The target was a sterol carrier protein from the Bacillaceae family of bacteria. Its binding site combined largely hydrophobic helical surfaces with a short strand and the loops on either side, and the binder was a nanobody.

Target sequence: MSIHEKLTRLVEAMNSNPTHLSSLNAFYGFEIKDQEENYSVKFEQNRVELLEELIENTDCTLRLKGKHLEELIDGTLNATSAFMMGKIKVDGDLTLALKLQNILKEYRQ

Starting nanobody: DVQLVESGGGLVQPGGSLRLSCAASESIAGIYNLAWYRQGPGEQRELVAVILKSGLTLYADSVKGRFTISRDNAKNMVYLLMSNLRPEDTAVYYCNRGDRGPWGQGTQVTVSS

The predicted pose of the binder on its target:
Amino acid sequence: MSIHEKLTRLVEAMNSNPTHLSSLNAFYGFEIKDQEENYSVKFEQNRVELLEELIENTDCTLRLKGKHLEELIDGTLNATSAFMMGKIKVDGDLTLALKLQNILKEYRQ
Amino acid sequence: DVQLVESGGGLVQPGGSLRLSCAASESIAGIYNLAWYRQGPGEQRELVAVILKSGLTLYADSVKGRFTISRDNAKNMVYLLMSNLRPEDTAVYYCNRGDRGPWGQGTQVTVSS
């Protein structure tokens, strides 16, 4: 499953049941280093929007390999450990990266 | 862009202490992540400690309990207090805001008997 497909499914799940978004208002960027792909995910007013580009005004941008993003979404990679080990580089508010991890837990099987 | 300048390194014996300083060219009050990195001889640069705008701190396992990161927003300073230093802490230490270039020249810490 491609990164685009994983993000699309995730965003659809969040919008189908936004109960666990906890009033998050933040713009995330994802720079996929080994695939030269960029995404933005906007949380606002209890809705989520996926964009296939890196917007200029992100609150938190994660720079990582595609496999590490998959592992983060699937819950097999801990965001704090990944950050300290350098698997994930974060520009902006690291607290938002940690908050994203907690939200992702609610949308896993 | 905020320029970050490291200082306070030196030669110290094992078990000793040093305080590194990082002076910012602009206000750091709005900067979310401030961190110390280090690079030993022939090694990759590694994250040592990070302090968030909220005051939350994170440390590499190799330095937990020995190093303390702090920030003084009023003085635009980031500090790394290093205690109980070991030879393996020998490295050039860098201050940065998220593993982004450009990197400063760093400050050398050498732990040797």

Residues are numbered sequentially along each chain, with no antibody numbering scheme. The target's helices contributed T80, F83, M84, L94, T95 and L98, its strand K89, V90 and D91, and its loops I88, G92 and D93. Every structure and binding outcome here was computed rather than measured.

The first round made three mutations in the nanobody: Y32R in CDR1, L52N in CDR2 and R100K in CDR3. Y32 had rested on the target's G92 and D93, L52 had leaned on L94, and R100 had grazed D91. The prediction was that this was probably a worse binder than the start. No reliable bound structure emerged, so the loss could not be traced to any one change.

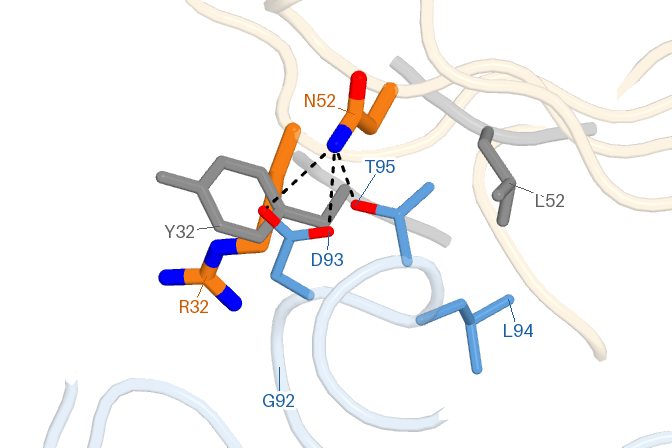
L52N and Y32R near the target's G92, D93, L94 and T95, with old side chains in gray, new ones in orange and target residues in blue. Throughout, dashed lines are the polar contacts of just the one model drawn; the text counts only contacts that most of the models share.

Round two tried Y32S, V50I and L52F. Besides revisiting the contacts with the G92 loop and L94, it altered V50, a CDR2 residue lying against the target's F83. In predicted binding, the variant was inferior to the start. It had no convincing placement, leaving open whether the smaller residue in CDR1 or the larger ones in CDR2 were responsible.

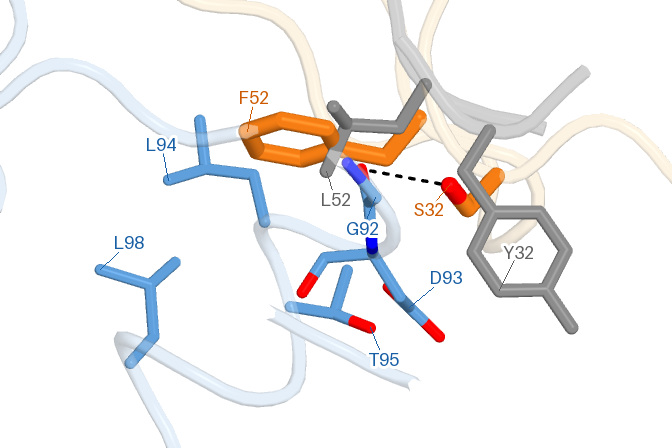
L52F and Y32S beside the target's G92, D93, L94, T95 and L98.

Next came L58H and Y59H in CDR2. L58 had covered the target's T80 and M84, while Y59 only brushed M84. The computed verdict was strongly destabilizing for binding. The complex could not be modelled with confidence. Polar histidine may be a poor substitute for leucine on this greasy helix, though either mutation could have mattered.

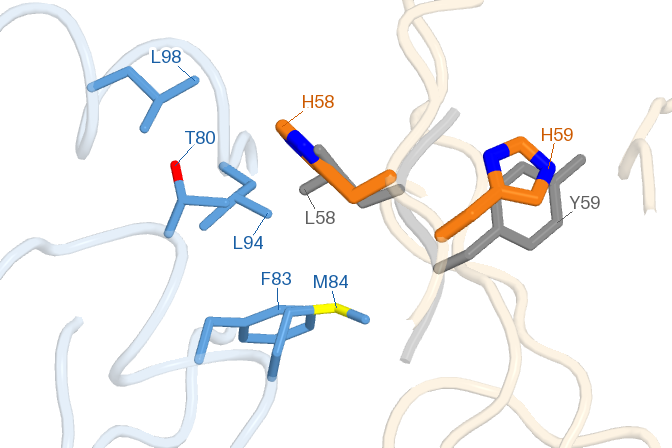
L58H and Y59H with the target's T80, F83, M84, L94 and L98.

Round four combined Y32N, Y59V and D99S. The two tyrosines had touched the target's G92 loop and, faintly, M84, and D99 in CDR3 had formed a salt bridge with K89. With these mutations in place, the target was predicted to be engaged less well than by the start. Serine cannot keep a salt bridge, but without a dependable structure the cause stayed unclear.

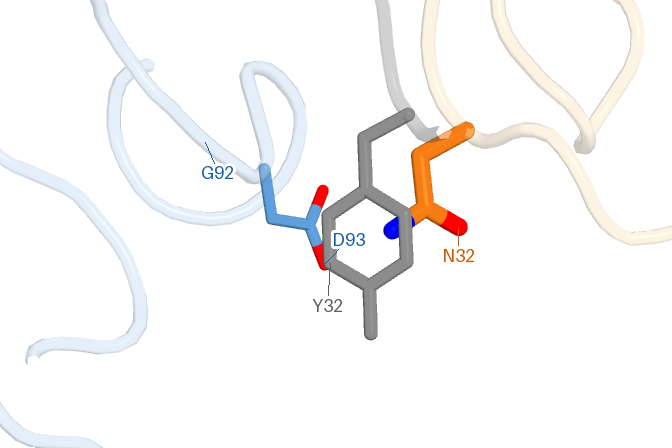
Y32N next to the target's G92 and D93.

V50R and G98T followed. V50 had sat against the target's F83, and G98 in CDR3 had no lasting contact. The result was modelled as probably a far worse binder, with no settled binding position. Burying a long, charged arginine against a phenylalanine could be costly, although replacing glycine might also have strained the loop.

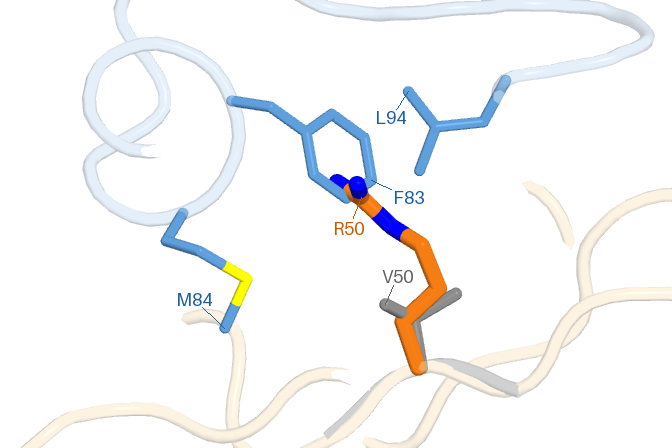
V50R near the target's F83, M84 and L94, with the variant overlaid on the earlier design's pose.

Round six brought N33L, L58K and Y59M. N33 in CDR1 had hydrogen-bonded to the backbone of the target's G92, and the other two had faced the helix carrying M84. Predicted binding was inferior to the start's, again without a trustworthy complex. Leucine's side chain cannot form hydrogen bonds, and lysine brought charge to a nonpolar patch, so there was more than one plausible cause.

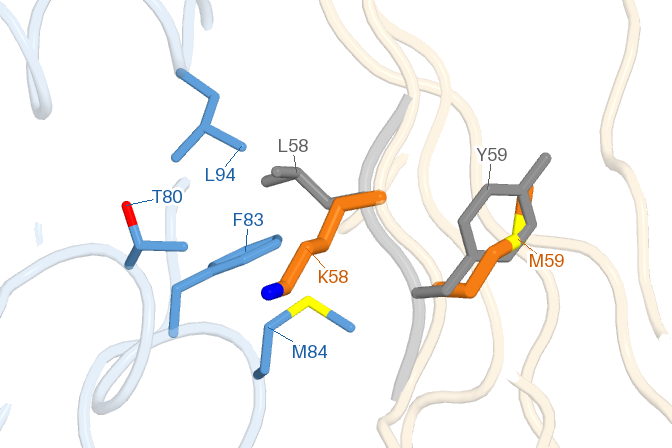
L58K and Y59M by the target's T80, F83, M84 and L94, with the variant superimposed on the earlier design's pose.

Round seven tested Y32H, L52S and R100Y, at the positions that had met the target's G92 and D93, L94, and the fringe of D91, respectively. The computed verdict was stabilizing for binding, and this became the best design so far, carrying all three mutations forward.

H32 stayed on G92, S52 still touched L94, and Y100 hydrogen-bonded to the target's R63. The nanobody's V50 also reached L94, and its L56 met L94 and L98. A smaller residue at 52 may have let CDR2 settle closer, but no mutation could be credited individually.

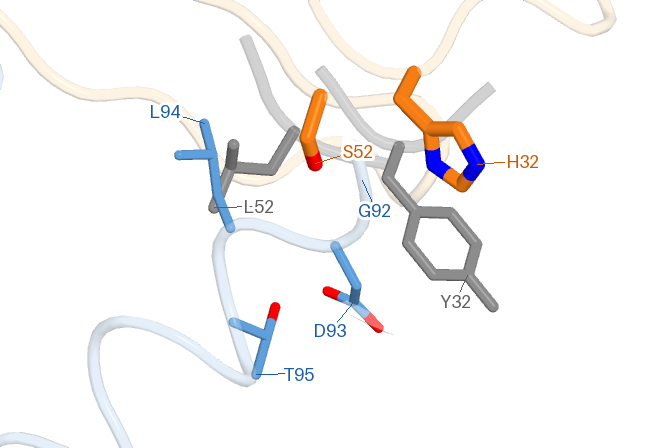
Y32H and L52S beside the target's G92, D93, L94 and T95.

N33T was then tried alone. By now N33 was hydrogen-bonding to the target's backbone at V90 and G92 and touching L94. With threonine in place, predicted engagement was far worse than for the best design so far. No credible complex formed, perhaps because the short, branched side chain could not reach the backbone.

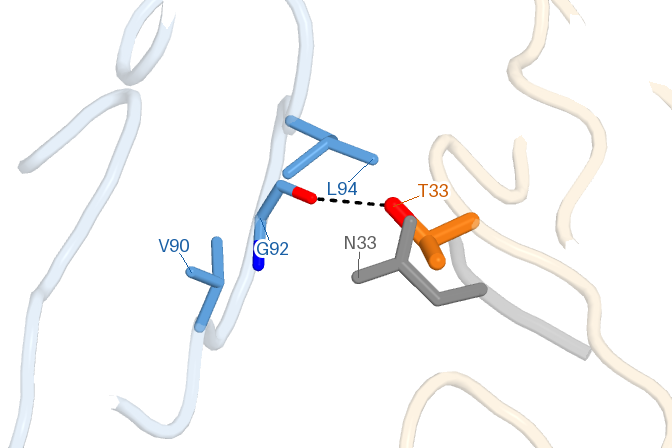
N33T near the target's V90, G92 and L94.

Round nine paired H32G with Y59Q, replacing residues that had lain on the target's G92 and skimmed M84. This was probably a worse binder, according to the prediction. G32 hardly reached G92, while Q59 remained marginal. The nanobody's L58 slipped from F83 toward L94, and its N33 gained a hydrogen bond to the L94 backbone. Losing histidine's ring may have loosened the fit, though Y59Q could have contributed.

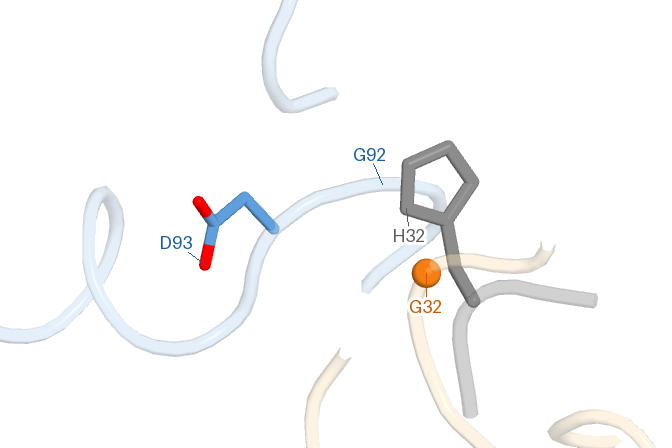
H32G alongside the target's G92 and D93.

V50F enlarged the valine that touched the target's F83 and L94. In modelled binding, it was inferior to the best design so far. F50 kept both partners, but the nanobody's N33 lost L94 and its L56 lost L94 and L98. The ring seemed to prop its neighbors away from the target.

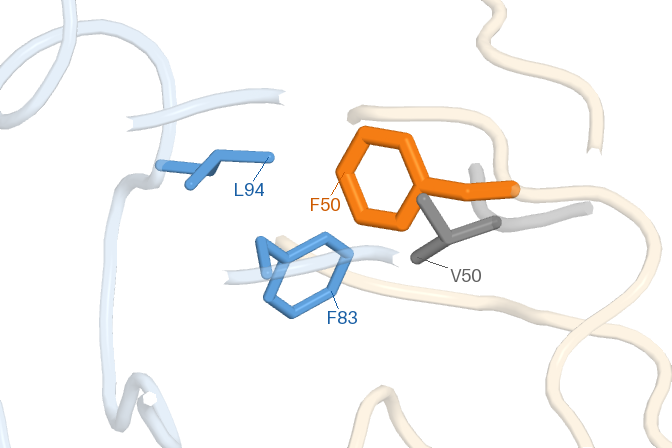
V50F with the target's F83 and L94.

Round eleven made Y100W, replacing the tyrosine that hydrogen-bonded to the target's R63. The computed verdict was roughly neutral for binding, and Y100 was retained. W100 spread across R63, K89, V90 and D91 and hydrogen-bonded to the V90 backbone, while the nanobody's D99 pressed against K89. The broader contact may simply have offset the lost bond to R63.

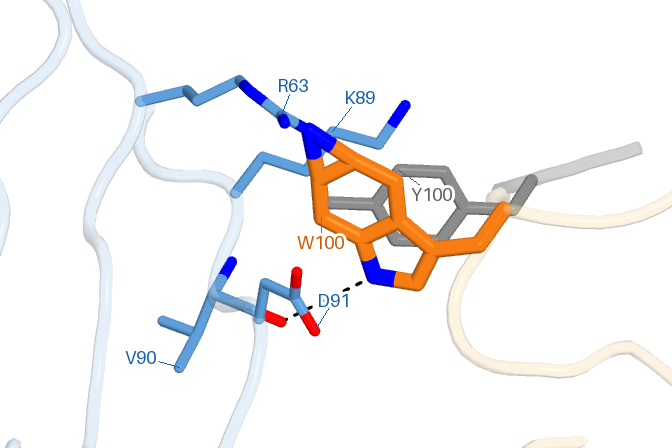
Y100W among the target's R63, K89, V90 and D91.

V50L added just one carbon to the side chain facing the target's F83 and L94. With leucine there, the target was predicted to be engaged far less well, and no reliable pose was found. Since phenylalanine had also fallen short, hydrophobicity alone was evidently not enough, and valine's compact shape probably mattered.

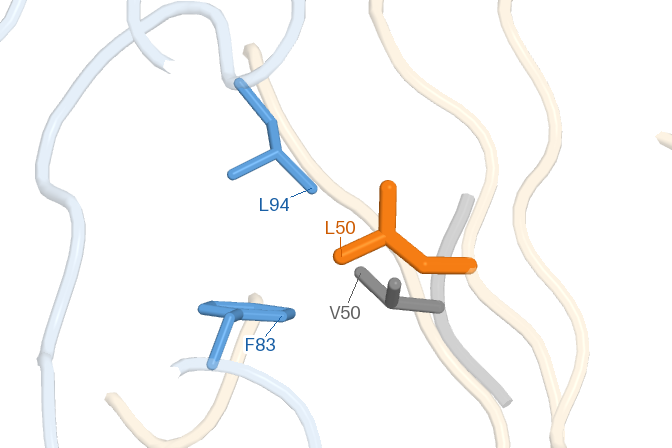
V50L facing the target's F83 and L94.

Round thirteen combined N33W with G101E. N33 had bonded to the target's V90 and G92 backbone and touched L94, while G101 in CDR3 had made no consistent contact. The prediction was that this was probably a better binder, and both mutations entered the best design so far.

W33 lay against F83 and L94 and kept a hydrogen bond to V90, while the nanobody's V50 and L56 gave up their packing on L94. Tryptophan offers a broad nonpolar face and an NH donor, a plausible match for a hydrophobic patch beside exposed backbone. E101 stayed clear of the target, though an indirect contribution could not be excluded.

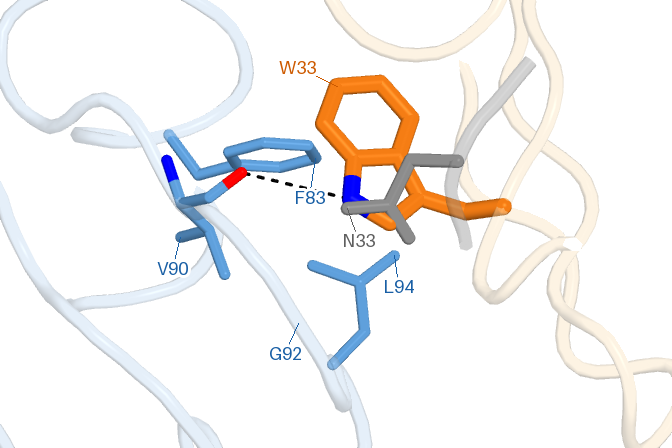
N33W near the target's F83, V90, G92 and L94.

L58V shortened the leucine spanning the target's T80, F83 and M84. Its predicted binding was inferior to that of the best design so far. V58 touched only M84, which suggested that leucine's reach was needed to cover the helix.

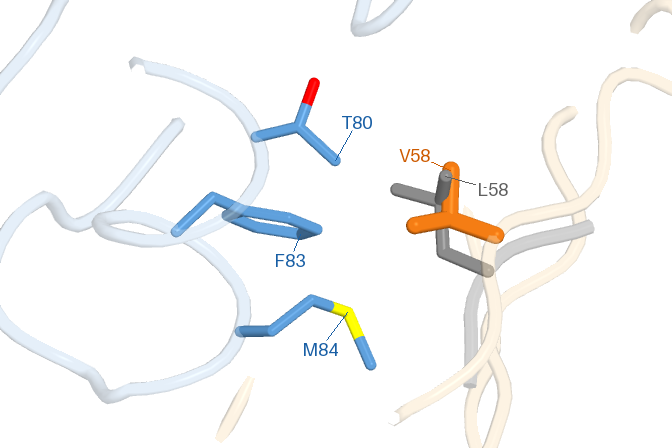
L58V beside the target's T80, F83 and M84.

W33Y and Y59G came next. W33 had contacted the target's F83, L94 and V90 backbone, and Y59 had lightly touched M84. The computed verdict was strongly destabilizing for binding. Y33 kept F83 and the hydrogen bond and leaned on V90, but no longer reached L94. G59 still grazed M84. The smaller ring may have covered too little, or glycine may have loosened the nanobody's own strand.

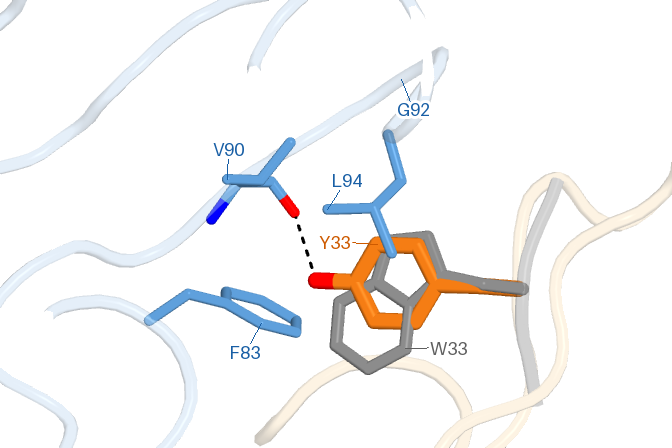
W33Y with the target's F83, V90, G92 and L94.

Round sixteen paired H32K with Y59G. H32 had rested on the target's G92 and D93, with Y59 still at the margin of M84. With this pair in place, modelled engagement was far worse, and the pose was uncertain. Any attraction between lysine and the acidic D93 was apparently insufficient. Y59G had now appeared in two large losses, so it was also a suspect.

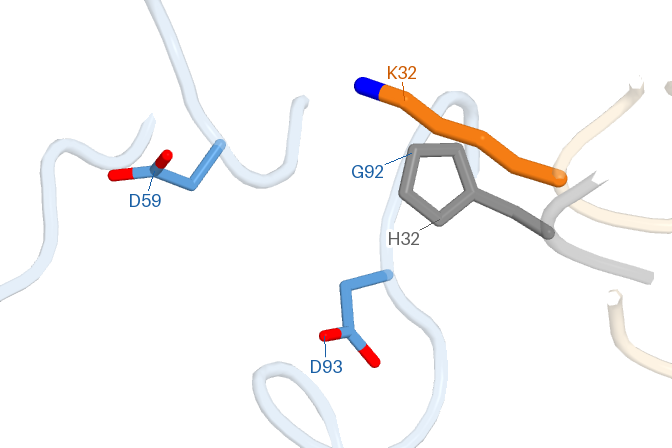
H32K near the target's D59, G92 and D93.

D99Y replaced the aspartate that formed the salt bridge with the target's K89. It was predicted to be probably a better binder and joined the best design so far. Y99 lay along K89 and hydrogen-bonded to the V90 backbone. Lysine has a long hydrocarbon stem, and covering it while bonding to the strand may be worth more than an exposed charge pair.

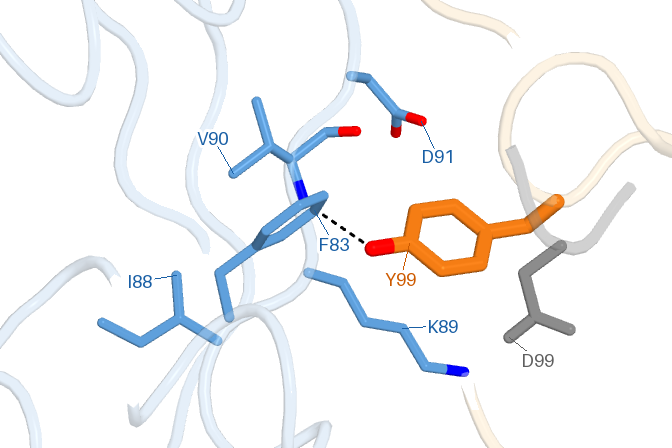
D99Y beside the target's F83, I88, K89, V90 and D91.

Y99F then removed only the hydroxyl from that tyrosine, which touched K89 and bonded to V90. In predicted binding, it was inferior to the best design so far. F99 stayed on K89 and reached F83, and the nanobody's Y100 gained a hydrogen bond to D91, but the bond from position 99 to V90 was gone. That pointed to the hydroxyl as part of tyrosine's advantage.

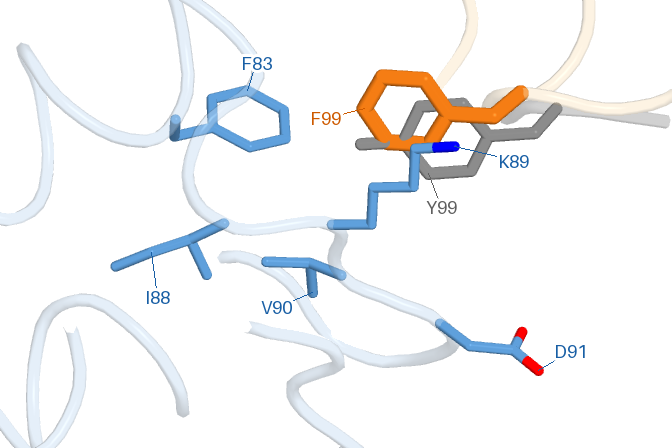
Y99F with the target's F83, I88, K89, V90 and D91.

Round nineteen combined L56I, L58T and Y99F. L56 in CDR2 had skimmed the target's T95 and L98, L58 had covered T80, F83 and M84, and Y99 had held K89 and V90. The computed verdict was strongly destabilizing for binding, with no dependable structure. This was consistent with the earlier costs of shortening L58 and removing the hydroxyl, while the effect of L56I remained unknown.

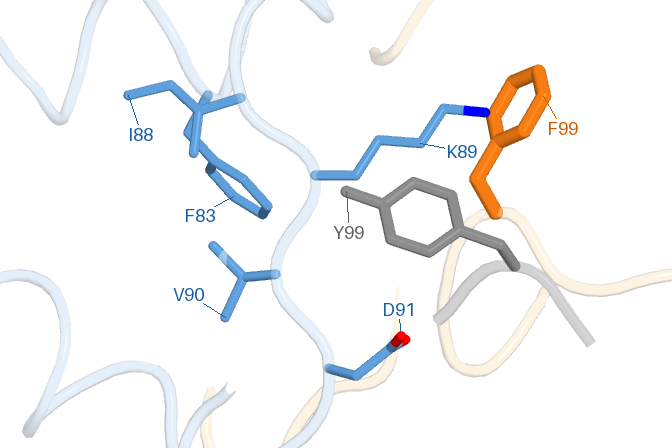
Y99F near the target's F83, I88, K89, V90 and D91, with the variant placed on the earlier design's pose.

The best design overall came from round seventeen and carried Y32H, N33W, L52S, D99Y, R100Y and G101E. Its modelled interface was confident, and it was predicted to bind far better than the start.

Final nanobody: DVQLVESGGGLVQPGGSLRLSCAASESIAGIHWLAWYRQGPGEQRELVAVISKSGLTLYADSVKGRFTISRDNAKNMVYLLMSNLRPEDTAVYYCNRGYYEPWGQGTQVTVSS

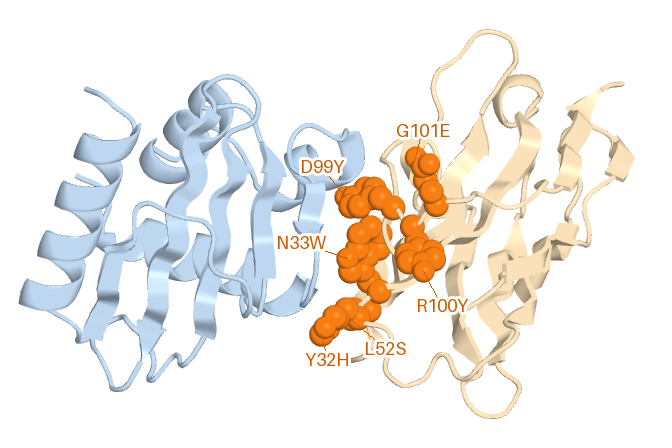
The final complex, with the target in pale blue, the nanobody in pale orange and side chains that differ from the start as orange spheres.

For this target, the predictions favored closely fitted nonpolar cover for the helices and a hydrogen bond to the neighboring strand. On the nanobody, that meant framework L47 and a compact V50 against the target's F83 and M84, L58 reaching across T80, F83 and M84, and a broad W33 over F83 and L94. Tyrosine at 99 covered the target's K89 and bonded to the V90 backbone, while histidine at 32 rested on the G92 and D93 loop. Position 100 accepted tyrosine or tryptophan. H32, W33 and S52 each arrived with other mutations, so their individual value was less certain.

The predictions argued against enlarging position 50, putting threonine at 33, shortening position 58 or dropping the hydroxyl at 99. Polar or charged residues at 58 and all replacements of Y59 appeared only in losing combinations, making both worth avoiding even though neither was tested alone.